The target is a metal-binding protein from Halobacteria.

Target sequence: MKSQEHIHLHALLFEVRRELEQEGAVPPGAFDTYDEQPVRPTHIHKGKEAHKSGIKLLLKGIRRSIQKHPPPENAPPT

Starting nanobody, numbered sequentially along the chain: QVQLVESGGGLVQAGDSLTLSCAASGRTDNVAVTGWFRQHPGKEREFVASIFLIGGFTYYADSVKGRFTISRDDVKNMVYLQMNSLKPEDTAVYYCAAFDLSSLDDSEELYAYWGQGTQVTVSS

The predicted pose of the binder on its target:
């Protein structure tokens, strides 16, 4: 069974992180747990669970970054 | 429950363009990613493109970079795949799929919701 879906989702979320970092939107430490584990999207021979673990850790850091810098909502009348 | 419906497939000639649409309905609040996959005759599904719906970040398979563009319309809950410079090897059934954040701990599959597919045929 191939982990293509896992690899490509992992790669997308890694790119989201890189874009958030370029925008200055990442709070300190938001991706520390991801950085502590070795699995990266380019590790195509790693299994689904390894990539899924990386995906979960990236999503945690992304959620923290978005919560600190939420997207603009429709402004209430002033 | 998320329902996905693809449209826009058809028969075209090499070099033509097509736009596929993916309409999402139901409980879409936790859908974080929409992806496009395709299945060539007699082969397994392969990844084409994906979009992270917050912020619109995209990722593409190498075979389609520069020719295909994924985009979204958040008001209509639509995701599109613009396919330019089509080649006979792009002939496949195209599926949209949704990754729902709530499925991470509940399922082995990351993309929990799939459309029925739309056929794209590119003749030479």
């Amino acid at each position: 069974m191939k982990s293509q879906e896992h690899i490509h989702l992992h790669a997308l979320l890694f790119e989201v992180r890189r874009e958030l970092e370029q925008e200055g939107a990442v709070p300190p430490g938001a991706f520390d747990t991801y950085d502590e584990q070795p699995v990266r999207p380019t590790h195509i021979h790693k299994g689904k669970e390894a990539h899924k673990s990386g995906i979960k850790l990236l999503l945690k850091g992304i959620r923290r970054s978005i919560q600190k810098h939420p997207p603009p909502e429709n402004a209430p009348p002033t | 429950q998320v329902q996905l419906v693809e449209s826009g497939g058809g028969l075209v000639q090499a070099g033509d363009s097509l736009t596929l649409s993916c309409a999402a309905s139901g409980r879409t609040d936790n859908v974080a990613v929409t992806g496009w996959f395709r299945q060539h005759p007699g082969k397994e599904r392969e990844f084409v493109a994906s979009i992270f719906l917050i912020g619109g970040f995209t990722y593409y398979a190498d075979s389609v970079k520069g020719r295909f563009t994924i985009s979204r319309d958040d008001v209509k809950n639509m995701v599109y795949l613009q396919m330019n410079s089509l080649k006979p090897e792009d002939t496949a059934v195209y599926y949209c799929a949704a990754f729902d954040l709530s499925s991470l701990d509940d399922s082995e599959e990351l993309y929990a919701y799939w459309g029925q597919g739309t056929q794209v045929t590119v003749s030479s």

All structures and binding outcomes described here are computed predictions, not measurements.

## Mutant 1

Phe52Tyr alters a CDR2 residue lying against target Leu12, Leu13, Val16 and Ile62, and Leu110Lys a CDR3 residue touching target His6, Leu9 and Lys52. This mutant is predicted to bind far more weakly than the template (the best design so far, here the starting nanobody). Tyr52 loses target Leu12 and Leu13, and Lys110 makes no lasting contact. Both substitutions put polar groups on largely nonpolar surface, so either could be responsible.

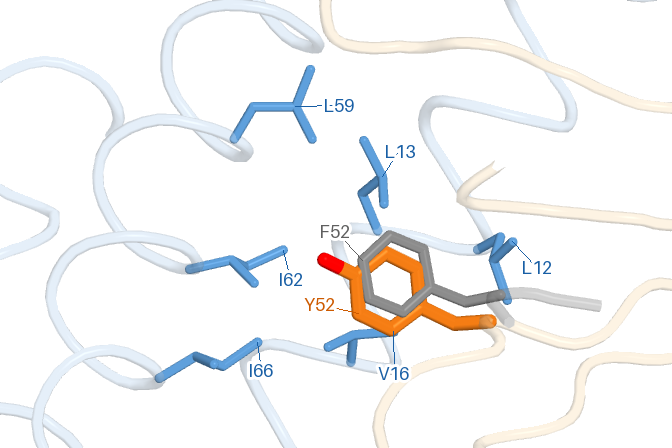
Phe52Tyr, with the old side chain gray, the new one orange, and target Leu12, Leu13, Val16, Leu59, Ile62 and Ile66 blue. Throughout, dashed lines are the polar contacts of just the one model drawn; the text goes by what most predictions agree on, which may be fewer bonds.

## Mutant 2

Ile51Thr and Thr58Val change CDR2 residues that graze target Leu12, while Ser107Lys changes a CDR3 residue with a backbone hydrogen bond to target Lys52. Together they greatly destabilize the modelled complex. Those contacts persist, but binder Asp105 loses its salt bridge to target Lys56. Added positive charge may be unfavorable near the target's lysines, although the contacts hardly explain so large a loss.

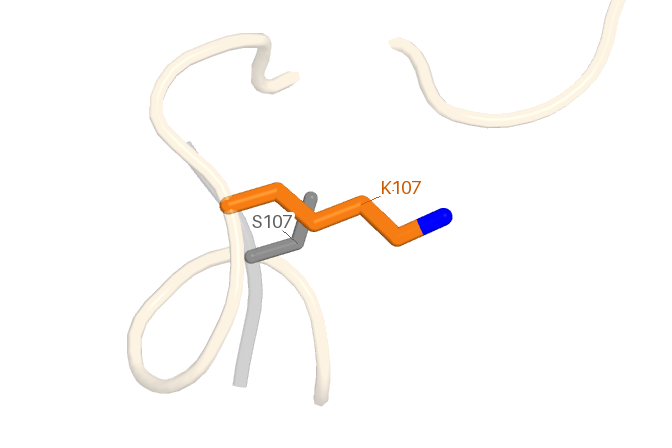
Ser107Lys, with no target residue near enough to be drawn.

## Mutant 3

Val33Ile in CDR1 and Phe57His in CDR2 accompany Leu110Tyr. Val33 touches target Leu9 and Leu12, Phe57 target Val16 and Glu19, and Leu110 target His6, Leu9 and Lys52. The predicted result is a large loss of binding relative to the template. Ile33 and His57 each lose a partner. Tyr110 reaches target Ile55 and Leu59, while binder Leu104 and Asp105 release target Lys56, suggesting that the larger ring displaces CDR3.

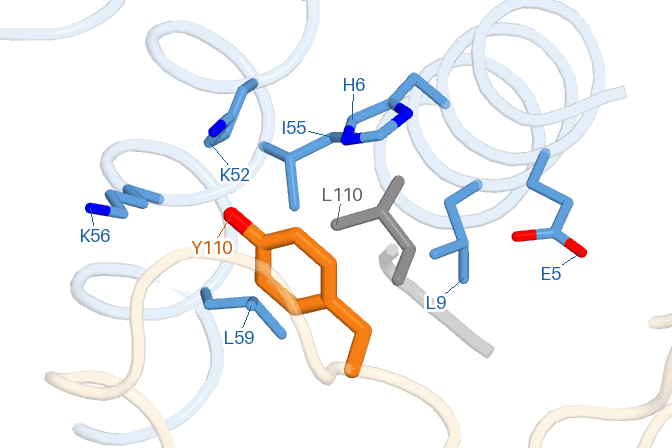
Leu110Tyr with target Glu5, His6, Leu9, Lys52, Ile55, Lys56 and Leu59.

## Mutant 4

Tyr59Lys replaces a CDR2 ring resting on target Ala11 and Leu12, Glu108Lys reverses a CDR3 charge near target Glu49, and Leu110Phe enlarges the residue beside target His6, Leu9 and Lys52. Swapping these in is expected to leave a far weaker binder. The nanobody cannot be placed reliably, so no contacts are available to explain the loss. Any relief of repulsion from target Glu49 is apparently outweighed.

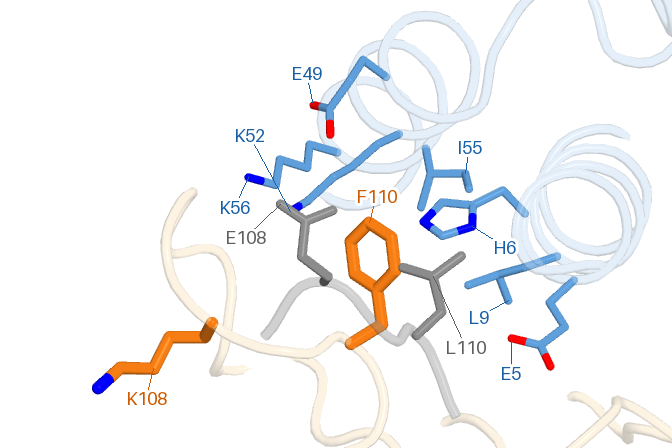
Leu110Phe and Glu108Lys with target His6, Leu9, Glu49 and Lys52.

## Mutant 5

Ile54Pro changes a CDR2 contact with target Ile66, and Leu101Glu a CDR3 contact with target Leu59. This mutant is predicted to bind more strongly and becomes the template. Glu101 still touches target Leu59 and adds a salt bridge to target Arg63. Pro54 only brushes target Ile66, which binder Phe52 now reaches. The new charge pair is a plausible cause, though proline may also help by stiffening CDR2.

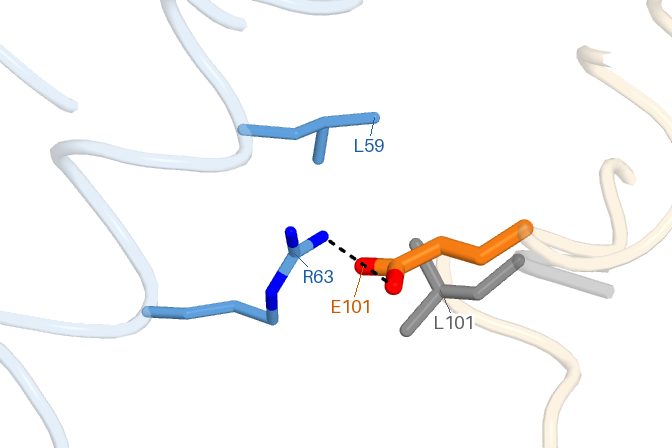
Leu101Glu with target Leu59 and Arg63.

## Mutant 6

Leu110Ile and Tyr111Trp alter adjacent CDR3 residues, the first touching target His6 and Leu9, the second target Glu5. The pair destabilizes the predicted complex. Both new residues keep these partners and add another, while binder Phe52 loses target Ile66. More contact need not mean a better fit: the β-branched isoleucine or the bulkier indole may suit this site less well.

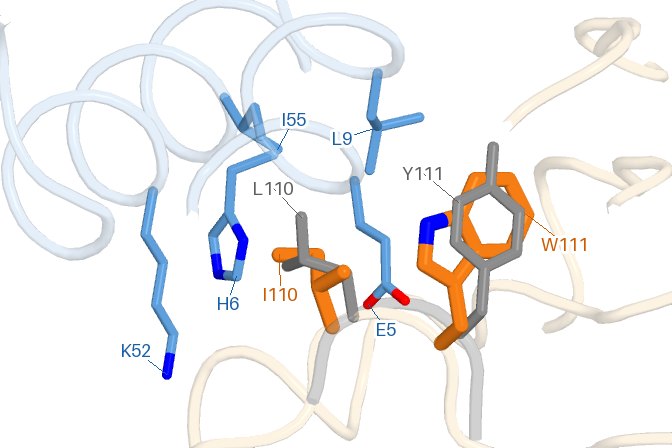
Leu110Ile and Tyr111Trp with target Glu5, His6, Leu9, Lys52 and Ile55.

## Mutant 7

Phe52Ala removes the ring contacting target Leu12, Leu13, Val16, Ile62 and Ile66. It comes with Phe99Ile, at a CDR3 contact with target Leu9 and Leu59, and Leu110Lys, beside target His6 and Leu9. Computed binding falls far below that of the template, and no dependable binding geometry emerges. Shrinking two aromatic residues while introducing a charge probably dismantles the hydrophobic center of the interface.

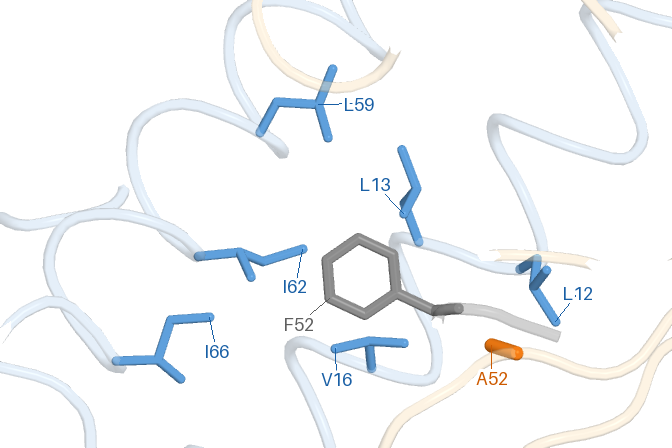
Phe52Ala with target Leu12, Leu13, Val16, Leu59, Ile62 and Ile66.

## Mutant 8

The substitutions are Pro54Leu, Phe57Tyr and Phe99Tyr. Pro54 grazes target Ile66, Phe57 touches target Val16, Glu19 and Pro71, and Phe99 target Leu9 and Leu59. The exchange yields a weaker predicted binder. Leu54 meets target Ile66 and Pro71, and Tyr57 hydrogen bonds to target Glu23. However, binder Phe52 loses target Ile66 and binder Leu104 loses target Lys52, which may outweigh those additions.

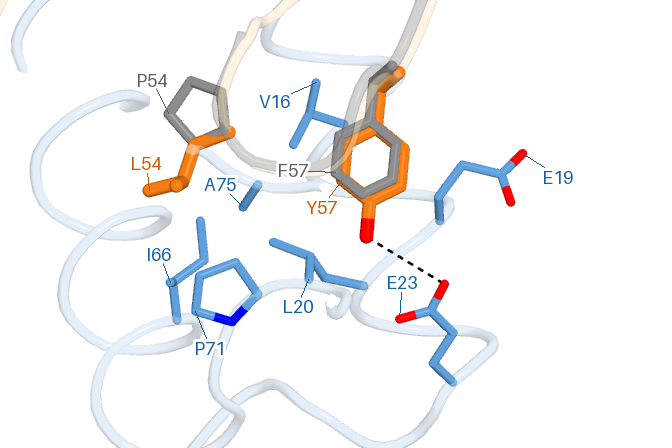
Phe57Tyr and Pro54Leu with target Val16, Glu19, Glu23, Ile66 and Pro71.

## Mutant 9

Phe99Tyr is combined with Ser107Arg and Tyr111Val. Phe99 touches target Leu9 and Leu59, Ser107 has a backbone hydrogen bond to target Lys52, and Tyr111 lies against target Glu5. This mutant is predicted to bind more weakly than the template. Arg107 keeps the backbone bond, Tyr99 trades target Leu59 for a hydrogen bond to target Glu5, and Val111 makes no stable contact. Lost packing may cost more than the new bond returns.

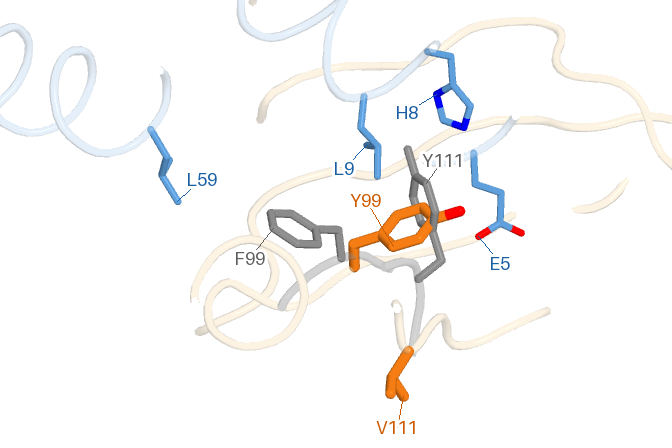
Phe99Tyr and Tyr111Val with target Glu5, His8, Leu9 and Leu59.

## Mutant 10

Ser50Lys lengthens a CDR2 residue that just reaches target Leu12, and Tyr59Ala removes the ring covering target Ala11 and Leu12. The modelled complex is severely destabilized, with no reliable placement of the nanobody. A long, charged side chain may fit poorly beside target Leu12, and alanine is probably too small to replace the ring's packing.

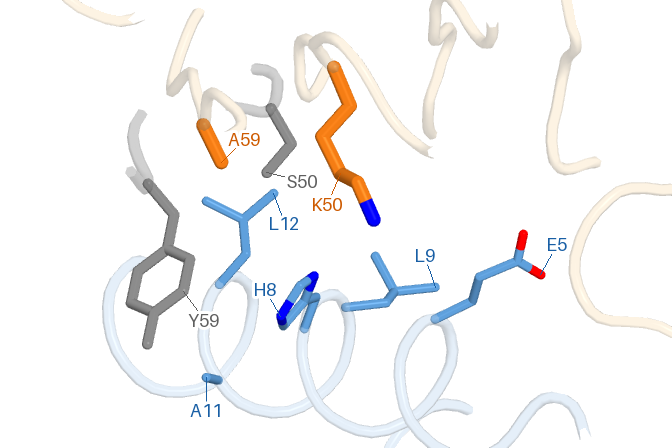
Tyr59Ala and Ser50Lys with target Glu5, His8, Leu9, Ala11 and Leu12.

## Mutant 11

Phe52Leu replaces the ring spanning target Leu12, Leu13, Val16, Ile62 and Ile66, and Leu110Asp the residue against target His6 and Leu9. The result is a large loss in predicted binding. Leu52 retains only target Val16. Asp110 hydrogen bonds to target His6, and binder Glu109 forms a salt bridge with target Lys2, but these polar contacts seem unable to replace the lost hydrophobic burial.

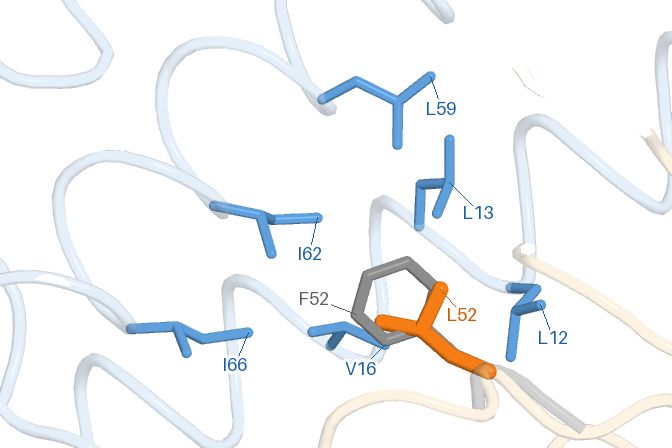
Phe52Leu with target Leu12, Leu13, Val16, Leu59, Ile62 and Ile66.

## Mutant 12

Asp100Ser, Glu101Val and Asp105Gly remove three acidic groups from CDR3. Asp100 has no regular partner, Glu101 touches target Leu59 and pairs with target Arg63, and Asp105 pairs with target Lys56. These swaps are expected to leave a weaker binder. None of the new residues engages the target consistently. Loss of both salt bridges is the likely reason, in keeping with mutant 5.

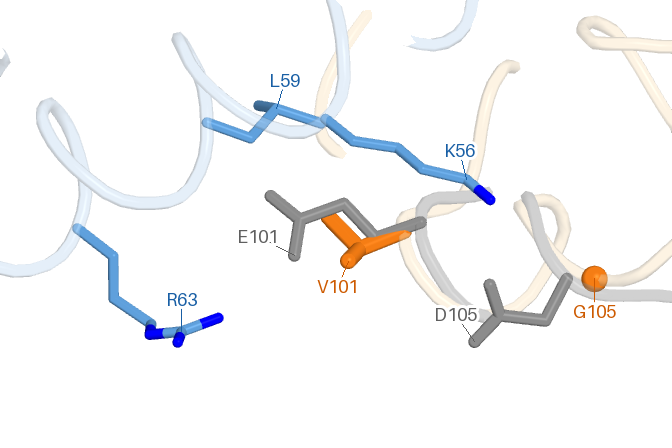
Glu101Val and Asp105Gly with target Lys56, Leu59 and Arg63.

## Mutant 13

Gly55Asn adds a side chain where CDR2 skims target Pro71, and Tyr111His changes the ring against target Glu5. This mutant is predicted to bind far more weakly than the template. Asn55 meets target Ile66, His111 disengages, and the nanobody shifts, separating binder Phe37, Phe52 and Phe99 from target Glu5, Leu12 and Leu59, respectively. Losing either glycine's backbone freedom or tyrosine's packing could cause the shift.

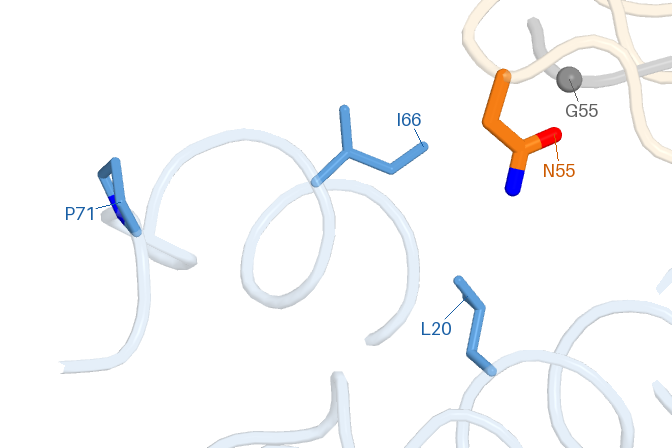
Gly55Asn with target Leu20, Ile66 and Pro71.

## Mutant 14

The substitutions are Phe57Tyr, Tyr59Arg and Leu104Ile. Phe57 touches target Val16, Glu19 and Pro71, Tyr59 target Ala11 and Leu12, and Leu104, in CDR3, target Lys52 and Lys56. They stabilize the predicted complex, and all three enter the template. Arg59 keeps the old packing and adds a hydrogen bond to target His8 and a salt bridge to target Glu15. Tyr57 hydrogen bonds to target Glu23, and Ile104 preserves leucine's contacts. Adding polar bonds while retaining most packing probably helps, though no single substitution can be credited.

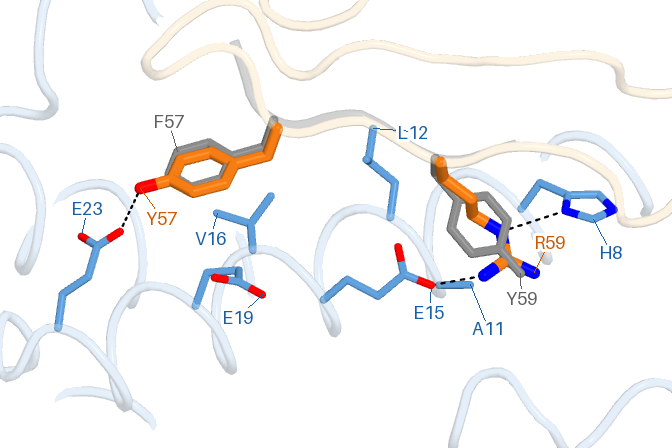
Phe57Tyr and Tyr59Arg with target His8, Ala11, Leu12, Glu15, Val16, Glu19 and Glu23.

## Mutant 15

Tyr57Phe removes the hydroxyl bonded to target Glu23, while Ala32Val in CDR1 and Asp106Leu in CDR3 change residues without persistent target contacts. Computed binding is roughly at parity with the template, which is retained. Phe57 still covers target Val16 and Glu19, Val32 grazes target Leu59, and Leu106 finds no partner. The hydrogen bond therefore appears dispensable.

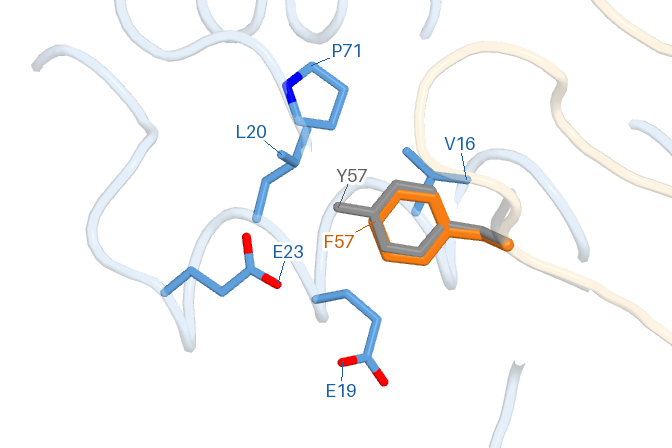
Tyr57Phe with target Val16, Glu19, Leu20, Glu23 and Pro71.

## Mutant 16

Tyr57Phe and Asp106Leu are now joined by Ser103Leu in CDR3. Of the old residues, only Tyr57 steadily contacts the target, at Val16, Glu19 and Glu23. This set gives a stronger predicted binder, which becomes the template. Phe57 keeps its packing without the hydrogen bond, neither leucine engages the target, and binder Ser107 loses its backbone bond to target Lys52. Comparison with mutant 15 points to Leu103 or to retaining Ala32, but the contacts do not explain the gain.

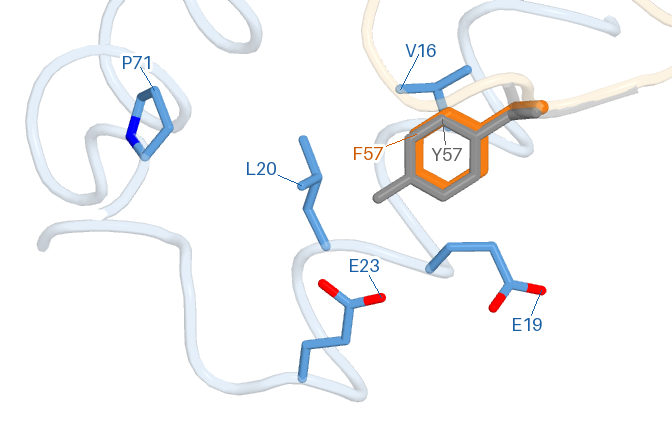
Tyr57Phe with target Val16, Glu19, Leu20, Glu23 and Pro71.

## Mutant 17

Phe57Met replaces the ring on target Val16 and Glu19, Glu101Leu the partner of target Arg63, and Ile104Pro a residue that touches target Lys52 and Lys56 and has a backbone hydrogen bond to the former. This mutant is predicted to bind far more weakly than the template. Met57 extends to target Leu12 and Glu15, Leu101 touches target Leu59 but cannot form the salt bridge, and Pro104 loses contact. The two CDR3 losses are the likelier cause.

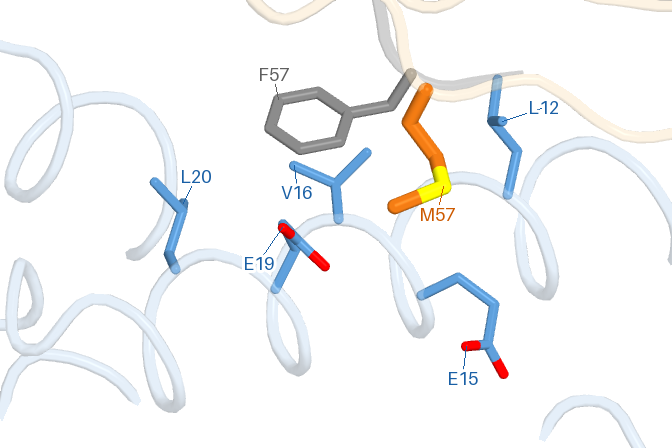
Phe57Met with target Leu12, Glu15, Val16, Glu19 and Leu20.

## Mutant 18

Thr58Tyr, Arg59Phe and Ile104Lys are made together. Thr58 grazes target Leu12, Arg59 bonds to target His8 while covering target Ala11 and Leu12, and Ile104 rests on target Lys52 and Lys56. They greatly destabilize the modelled complex. Tyr58 remains peripheral, Phe59 loses target His8, and binder Phe47 loses a backbone bond to target Gln4. Lys104 keeps its backbone bond to target Lys52 but not the packing there. Lost hydrogen bonds and repulsion among lysines may both contribute.

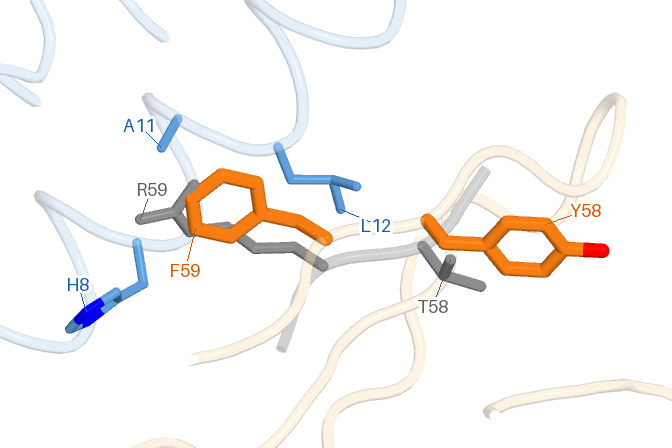
Arg59Phe and Thr58Tyr with target His8, Ala11 and Leu12.

## Mutant 19

Pro54Arg changes a residue in light contact with target Arg63 and Ile66, and Tyr111Gln removes the ring against target Glu5. Predicted binding shows a large loss relative to the template, and the arrangement is too uncertain to assign contacts. Repulsion from target Arg63 and loss of tyrosine packing are both plausible reasons.

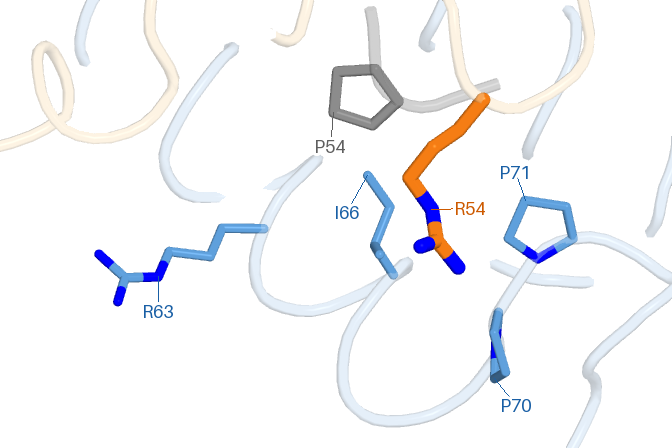
Pro54Arg with target Arg63, Ile66, Pro70 and Pro71.

## Final design and target preferences

Mutant 16 is the best design overall and is predicted to bind far better than the starting nanobody. It carries Ile54Pro, Tyr59Arg, Leu101Glu, Ser103Leu, Leu104Ile and Asp106Leu, with position 57 back at phenylalanine.

Final sequence: QVQLVESGGGLVQAGDSLTLSCAASGRTDNVAVTGWFRQHPGKEREFVASIFLPGGFTRYADSVKGRFTISRDDVKNMVYLQMNSLKPEDTAVYYCAAFDESLIDLSEELYAYWGQGTQVTVSS

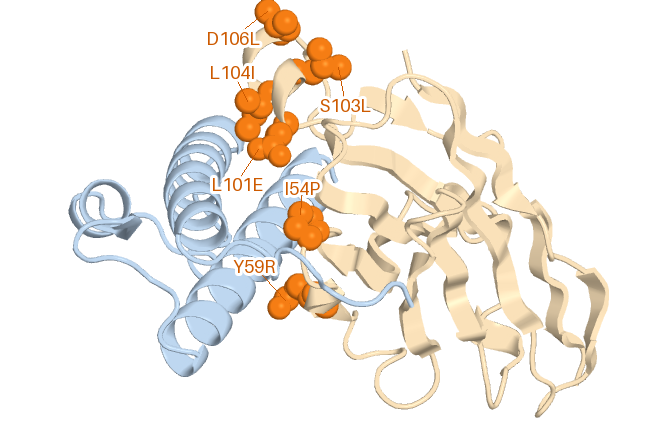
The final complex, with the target pale blue, the binder pale orange, and side chains differing from the start as orange spheres.

The predictions favor a hydrophobic center against the target's helices. Binder Phe52 covers target Leu12, Leu13, Val16 and Ile62, while binder Val33, Phe99 and Leu110 surround target Leu9. Binder Tyr111 and framework Phe37 and Trp114 lie against target Glu5, and framework Phe47 against target His8. Binder position 57 accepts phenylalanine or tyrosine over target Val16 and Glu19.

Around this center, they favor acidic residues at binder positions 101 and 105, facing target Arg63 and Lys56, and leucine or isoleucine at 104, against target Lys52 and Lys56. Arginine suits binder position 59, where it can both cover target Ala11 and Leu12 and hydrogen bond to target His8.

The predictions disfavor every tested mutant that replaces binder Phe52, Phe99, Leu110 or Tyr111, even conservatively, or that introduces a basic residue at binder position 50, 54, 104 or 107. Because substitutions are always tested in groups, these preferences are inferences. Overall, new polar contacts appear to help when they supplement the central packing, and not when they replace it.